Substitutions in a nanobody against a Ruminococcus bromii dockerin protein

The target is the dockerin type I repeat-containing protein from Ruminococcus bromii.

Target sequence: NNNNNNNNNCHDSSKTDNRAVNSDYIISDGMIYGIYSGETVADFKRKTSADAVYRTDGTVAKSGKLKTGFTAVIDSKTYVIAVCGDVTGEGNVNSRDVTLLHKYLCGNAELDGAYLKAADFNLDGEADNRDLVLISRQKN

Starting nanobody binder, numbered sequentially along the chain: EVQLVESGGGQVETGGSLRLSCQASGSTDPPLLFAWFRQRPGKEREFVATILWEGDEATYGSSVKGRFTISRDNAKSTVYLQMNSLKPEDTAVYYCYAIVDGDESWGQGTQVTVSS

Backbone model:
């Protein structure tokens, strides 16, 4: 399977305004990622046929923005959701996500699992300074 | 439009030090991020250091960590790169970089040459 190198990314649109509808989520290691910021729970459920989506506190999410750290149940399997650039799990991609990623890169914060995956904005398997720059370029 | 003007480059012997400066102008909004990149002879442009407009933390490329220090003066919209313990491998054009309102800007670059 070679889909890891197929140019799926959270692509910044600052120069071209060339946002593609991301219909090809990536499922690996118990996570679903490659999801644009702004995706809704309703659309996610429609695209994946998920039985349920849960917030981090365990309550059912039926509407609103999808956020990093939510979980989805699909065919009796549970996946953790990572939303591109939503490093904090707050749903928006803004300076707080940039600050948290920067602290992680400095060794002064911990990121793992879906939160680390959300930081991998160019989907190259690592969260590094290139991702910091890409996330910083996202317009609020 | 944001303009970035670098200064402080030059020639220095191995083990020496240089301090680069970069002043941003032409925007009423503060930058979110400053960074330094460099392009060594025959190589692609590579990351050197970042600092955010807010906060105390800095990030460094592995080849310069412990030797280079990025800092800023927000009142002057200026970022600095203190380069200590310089090696011939640090010979490069150093570029200032900033993101303001989601838009990136690059300086024209300043040459640093480290002689053996």
């Amino acid at each position: 399977n070679n889909n890891n190198n197929n140019n799926n990314n959270c692509h910044d649109s600052s120069k071209t305004d060339n946002r593609a509808v991301n219909s090809d989520y990536i499922i690996s290691d118990g996570m679903i990622y490659g999801i644009y910021s702004g995706e809704t729970v309703a659309d996610f459920k429609r695209k994946t046929s998920a039985d349920a989506v849960y917030r981090t506190d365990g309550t059912v999410a039926k509407s609103g923005k999808l956020k990093t750290g939510f979980t989805a149940v699909i065919d009796s399997k549970t996946y953790v959701i990572a939303v591109c650039g939503d490093v904090t799990g707050e749903g928006n991609v803004n300076s707080r996500d940039v600050t948290l990623l920067h602290k992680y890169l400095c060794g002064n914060a911990e990121l793992d699992g879906a939160y680390l995956k959300a930081a991998d904005f160019n989907l190259d398997g690592e969260a590094d300074n290139r991702d910091l720059v890409l996330i910083s370029r996202q317009k609020n | 439009e944001v303009q970035l003007v670098e200064s402080g480059g030059g020639q220095v012997e191995t083990g020496g030090s240089l301090r680069l400066s970069c002043q941003a102008s032409g925007s009423t909004d503060p930058p979110l991020l400053f960074a330094w990149f460099r392009q060594r002879p025959g190589k692609e442009r590579e990351f050197v250091a970042t600092i955010l407009w807010e906060g105390d933390e800095a990030t460094y490329g592995s080849s310069v960590k412990g030797r280079f220090t990025i800092s800023r003066d927000n009142a002057k919209s200026t970022v600095y790169l203190q380069m200590n313990s310089l090696k011939p491998e640090d010979t490069a054009v150093y570029y200032c970089y900033a993101i303001v309102d989601g838009d990136e800007s690059w300086g024209q670059g300043t040459q640093v040459t480290v002689s053996s």

All structures and all gains or losses in binding below are computed predictions, and none has been checked by measurement.

1. Q: What do A58G in CDR2 and D101N in CDR3 do to the starting binder? A: The pair is predicted to be beneficial, and this candidate becomes the parent on which further substitutions are made. Before and after, binder position 58 only grazes target H102 and C106, and position 101 only grazes target K139. A methyl group and a negative charge are removed, but such faint contacts do not explain the gain.

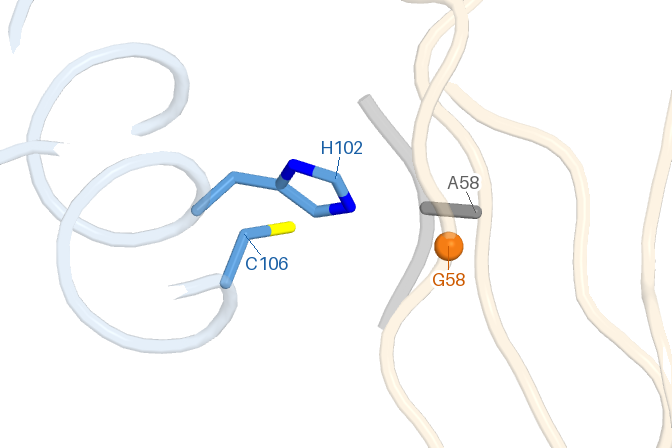
A58G near target H102 and C106, with the old side chain in gray, the new one in orange and target residues in blue. Each close-up shows one of several predicted models, with close polar atoms joined by dashes; the text follows the consensus of the predictions, so the two can differ.

2. Q: How does the parent respond to L32F and L33I in CDR1? A: The candidate is less likely to bind, by the model, so the parent stays. Binder L32 rests against target V98 and S136, whereas F32 meets S95 and V98. Binder L33 brushes target S136, whereas I33 lies against L132. Both side chains remain hydrophobic, so their altered shapes may be the problem, though neither is tested alone.

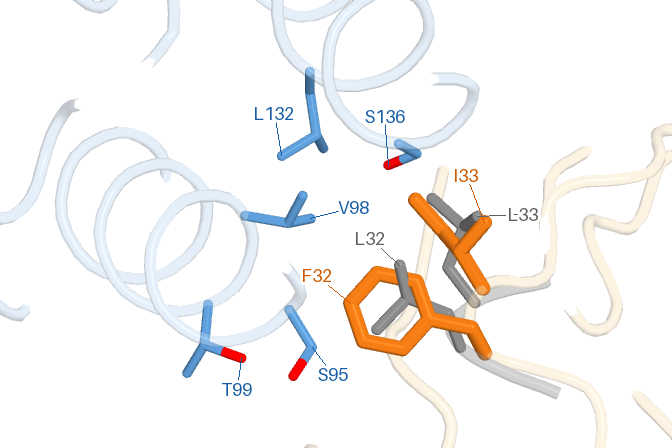
L32F and L33I with target S95, V98, T99, L132 and S136.

3. Q: What follows from L32N in CDR1 with I99W in CDR3? A: The prediction is strongly deleterious, and both are dropped. In the parent, L32 touches target V98 and S136, and I99 touches target S136 and R137. The candidate cannot be placed reliably on the target, so its contacts are unknown. A polar amide beside a valine, or a bulky ring in place of isoleucine, could each spoil the fit.

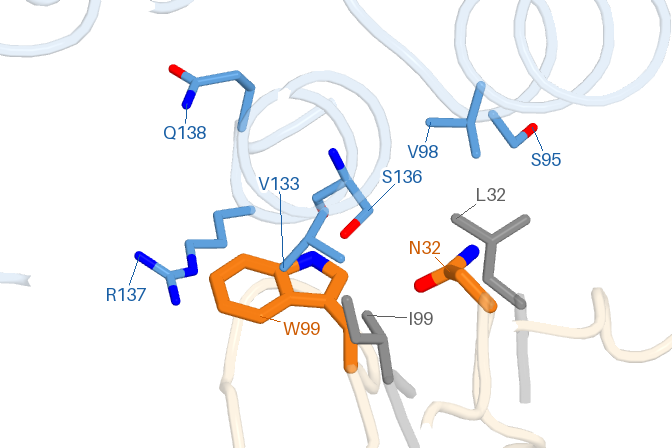
I99W and L32N with target S95, V98, V133, S136, R137 and Q138.

4. Q: What is the effect of L52G in CDR2 plus E104D in CDR3? A: By the model, this candidate is far less likely to bind, and it is set aside. The parent's L52 sits against target T99 and H102, while its E104 forms a salt bridge with target R137. Glycine removes the leucine side chain, and aspartate shortens the acid. No dependable complex emerges to show which matters.

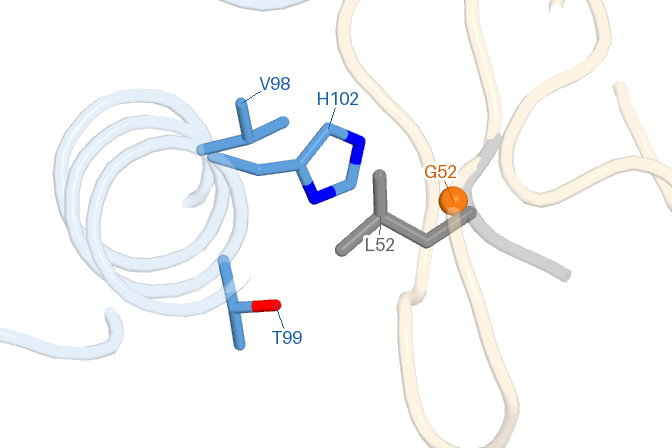
L52G laid onto the parent's pose, with target V98, T99 and H102.

5. Q: How do L33T in CDR1 and I99Q in CDR3 fare? A: They are predicted to be strongly deleterious, leaving the parent unchanged. Binder L33 only skims target S136, while binder I99 leans on S136 and R137. Both replacements are more polar, which may weaken hydrophobic contact with this target helix, but the candidate's position is too uncertain to tell.

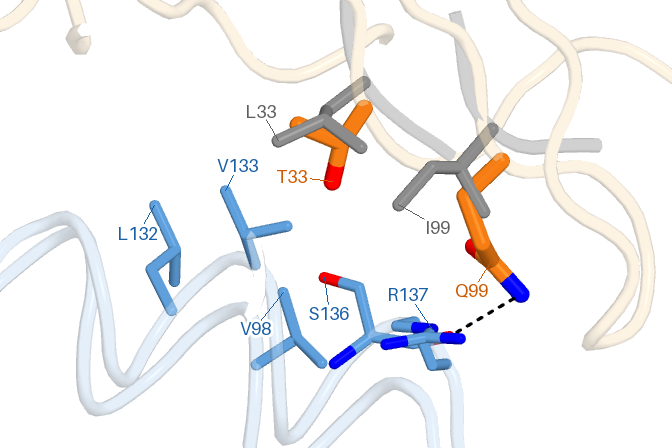
I99Q and L33T with target V98, L132, V133, S136 and R137.

6. Q: What happens with L52I in CDR2 and Y97H in CDR3? A: Binding becomes far less likely, by the model, and neither is kept. The parent's L52 meets target T99 and H102, and its Y97 covers target V133. There is no trustworthy arrangement of the candidate to compare. Isoleucine branches closer to the backbone than leucine, and histidine is smaller and more polar than tyrosine, so either might fit poorly.

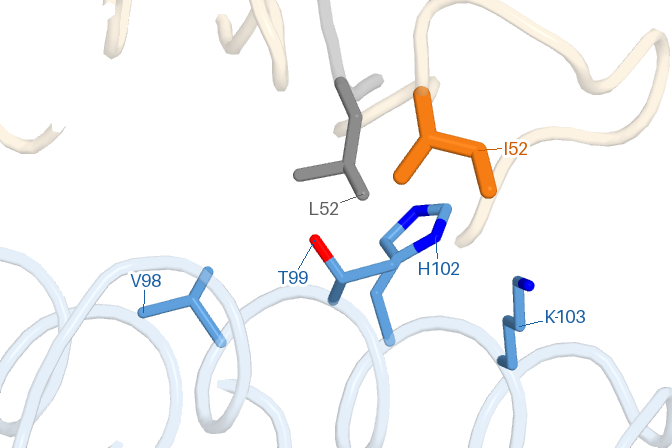
L52I with target V98, T99, H102 and K103.

7. Q: What does E104D do on its own? A: It is predicted to be about neutral, and the parent keeps E104. The shorter acid preserves the salt bridge with target R137 and also nestles against that residue. This suggests that L52G is the main cause of the loss in candidate 4.

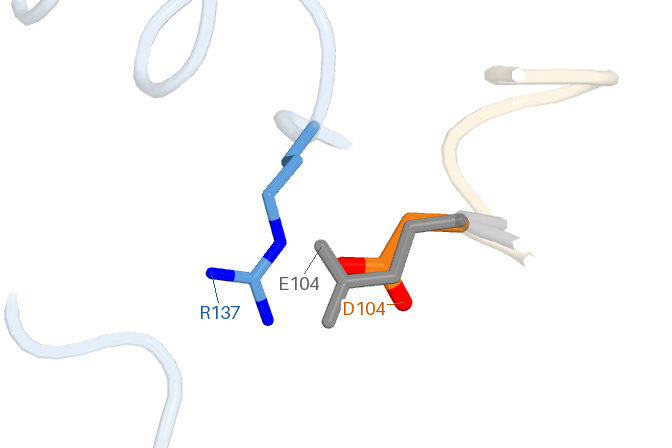
E104D with target R137.

8. Q: How does a candidate carrying L32I and L52S compare? A: The model rates it far less likely to bind, so the parent stands. Binder L32 lies against target V98 and S136, and binder L52 against target T99 and H102, but their replacements cannot be located with confidence. Serine, like glycine, would leave much of the leucine's space empty, although the altered branching at position 32 may also contribute.

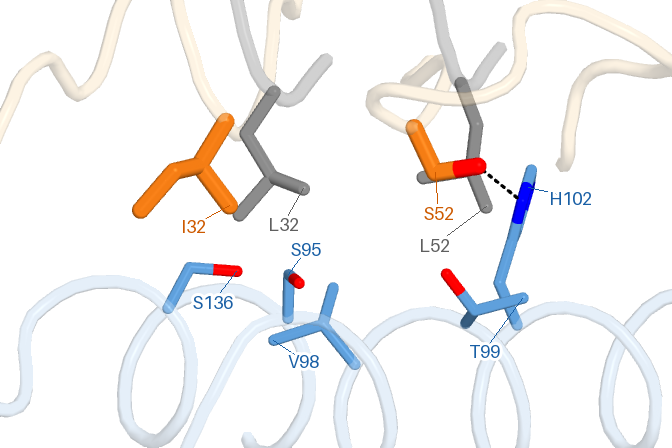
L32I and L52S with target S95, V98, T99, H102 and S136.

9. Q: What comes of E104Y in CDR3? A: This substitution is predicted to be deleterious and is not retained. Tyrosine lies along target R137 but cannot make the salt bridge that glutamate does. Since aspartate is tolerated here, negative charge seems to matter more than the exact length of the side chain.

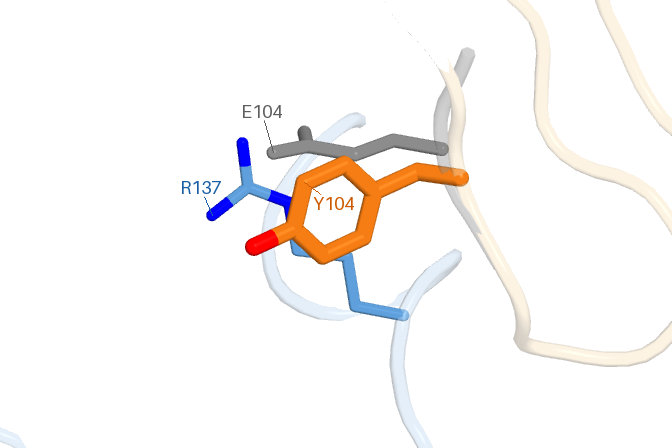
E104Y with target R137.

10. Q: How does I99V in CDR3 affect the parent? A: The candidate is more likely to bind, by the model, and becomes the new parent. Valine is one carbon smaller yet still reaches target S136 and R137. Elsewhere, binder L33 now settles against target S136, and binder E104 against target R137. A smaller nonpolar side chain may let these neighbors approach more closely.

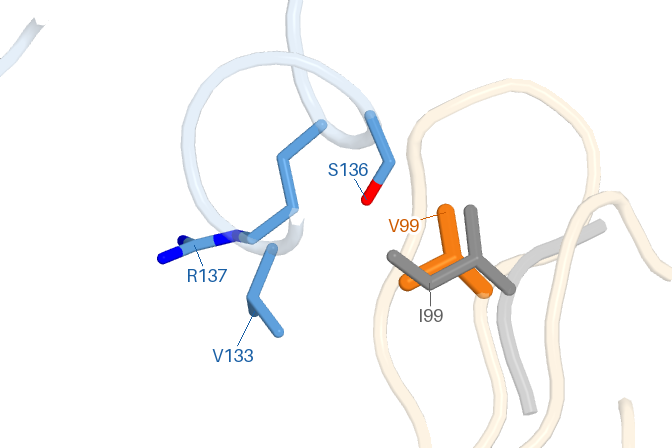
I99V with target V133, S136 and R137.

11. Q: What do Y97E and D103E, both in CDR3, do together? A: The predicted effect is strongly deleterious, and the pair is discarded. Binder position 97 trades its contact with target V133 for a salt bridge to R137. Binder E103 keeps the salt bridge to target K139 and also presses against that lysine. Binder F37 and F47 gain contact with target V133, and binder Y60 gains a backbone hydrogen bond to target N129. Losing the aromatic ring over V133 may outweigh these additions, though D103E could share the responsibility.

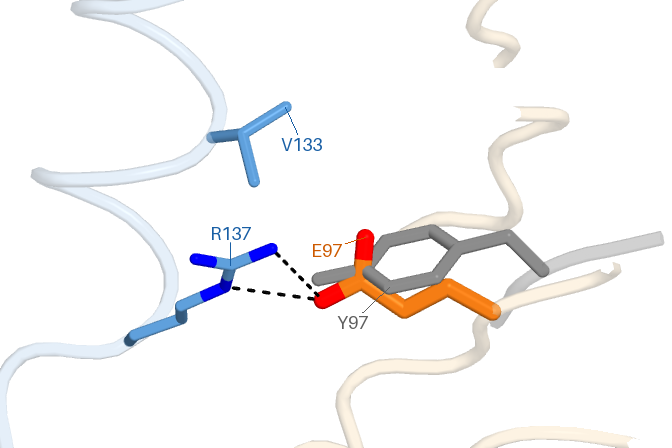
Y97E with target V133 and R137.

12. Q: What results from E57D in CDR2 with Y97W in CDR3? A: The combination is predicted to be beneficial, and both enter the parent. Binder D57 keeps the hydrogen bond to target N108 and rests on C106, but lacks the backbone hydrogen bond that E57 makes to target H102. Binder W97 still covers target V133. Elsewhere, binder T50 gains a hydrogen bond to target H102, and binder L33 moves from target S136 to L132. Binder L32 loses contact with target S136, as does binder V99 with target R137. The broader ring may suit the hydrophobic V133, but neither substitution can be credited alone.

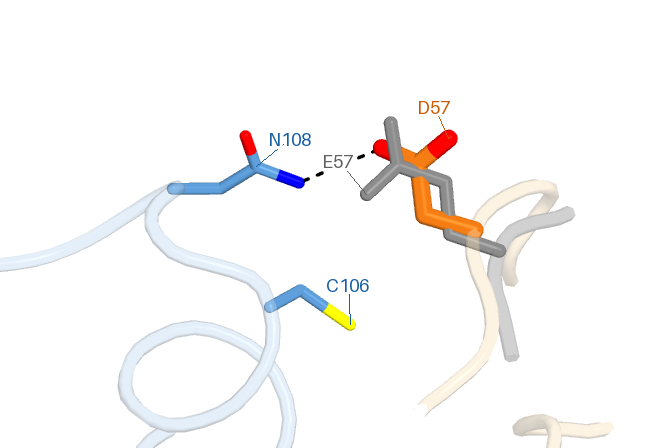
E57D with target C106 and N108.

13. Q: How does L52K in CDR2 fare? A: It makes binding far less likely, by the model, so L52 stays. The leucine adjoins target T99 and H102, while the lysine candidate has no reliable placement. This single change shows that the position is sensitive, perhaps because a flexible, charged chain is a poor substitute for a snug nonpolar one.

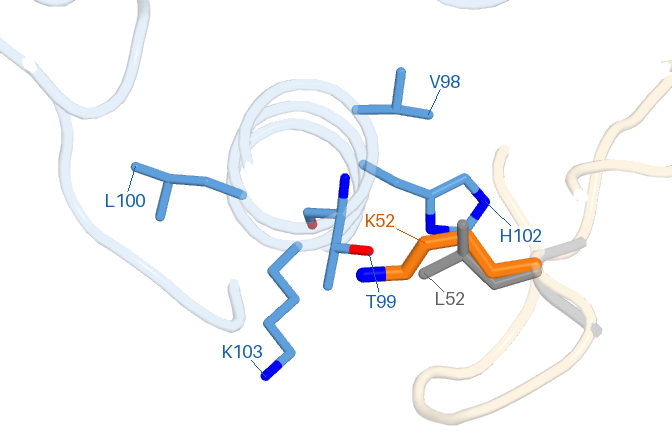
L52K laid onto the parent's pose, with target V98, T99, L100, H102 and K103.

14. Q: What about L52Y? A: Tyrosine is predicted to be strongly deleterious and is not adopted. The modelled complex is too uncertain to show what replaces the leucine's contacts with target T99 and H102. The ring may be too bulky. Taken with the other candidates altered here, this suggests a site that favors leucine's size and shape as well as its hydrophobicity.

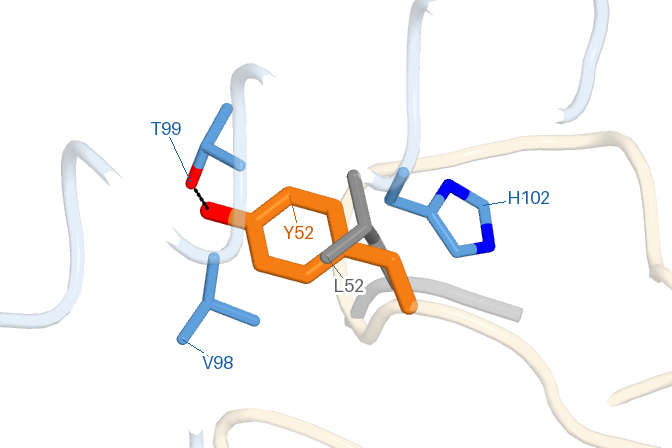
L52Y with target V98, T99 and H102.

15. Q: What is the effect of V99E and D103N in CDR3? A: The model finds this candidate far less likely to bind, and the parent is retained. Binder E99 still touches target S136, but brings a charge where valine is nonpolar. Binder N103 loses the salt bridge to target K139 and finds no consistent partner. Either change could account for the loss.

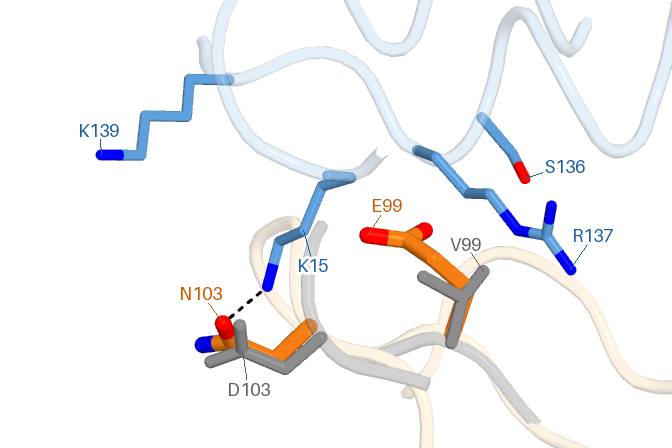
V99E and D103N with target K15, S136, R137 and K139.

The best design overall is candidate 12, which carries E57D, A58G, Y97W, I99V and D101N. By the model, it is far more likely to bind than the starting nanobody, and its interface is predicted with confidence.

Final sequence: EVQLVESGGGQVETGGSLRLSCQASGSTDPPLLFAWFRQRPGKEREFVATILWEGDDGTYGSSVKGRFTISRDNAKSTVYLQMNSLKPEDTAVYYCWAVVNGDESWGQGTQVTVSS

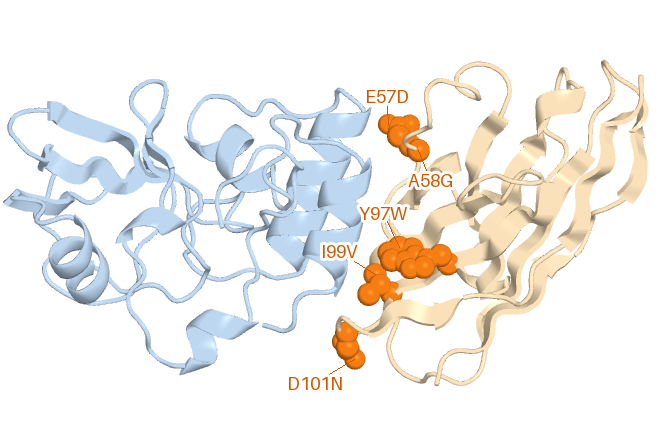
The whole final complex, with the target in pale blue, the binder in pale orange and side chains that differ from the start as orange spheres.

Against this target, the predictions favor well-fitted nonpolar side chains on the helical surface. Binder L52 meets target T99 and H102, binder L32 meets target S95 and V98, and binder L33 meets target L132. They also favor a large aromatic ring at binder position 97, over target V133, and a small nonpolar residue at 99, beside target S136, where valine outperforms isoleucine.

Around these, the predictions favor acids: at binder position 57 for a hydrogen bond to target N108, at 103 for a salt bridge to target K139, and at 104 beside target R137, although the final model shows close contact there without the earlier salt bridge. Binder F47, T50 and T59 together contact target H102, L105, N129 and L132, but no alternatives are tested.

The clearest changes to avoid, by the model, are lysine or tyrosine at binder position 52 and tyrosine at 104. Paired substitutions also caution, less decisively, against other replacements of L52, changing L32 or L33, histidine or glutamate at 97, bulky or polar residues at 99, and removing the charge at 103.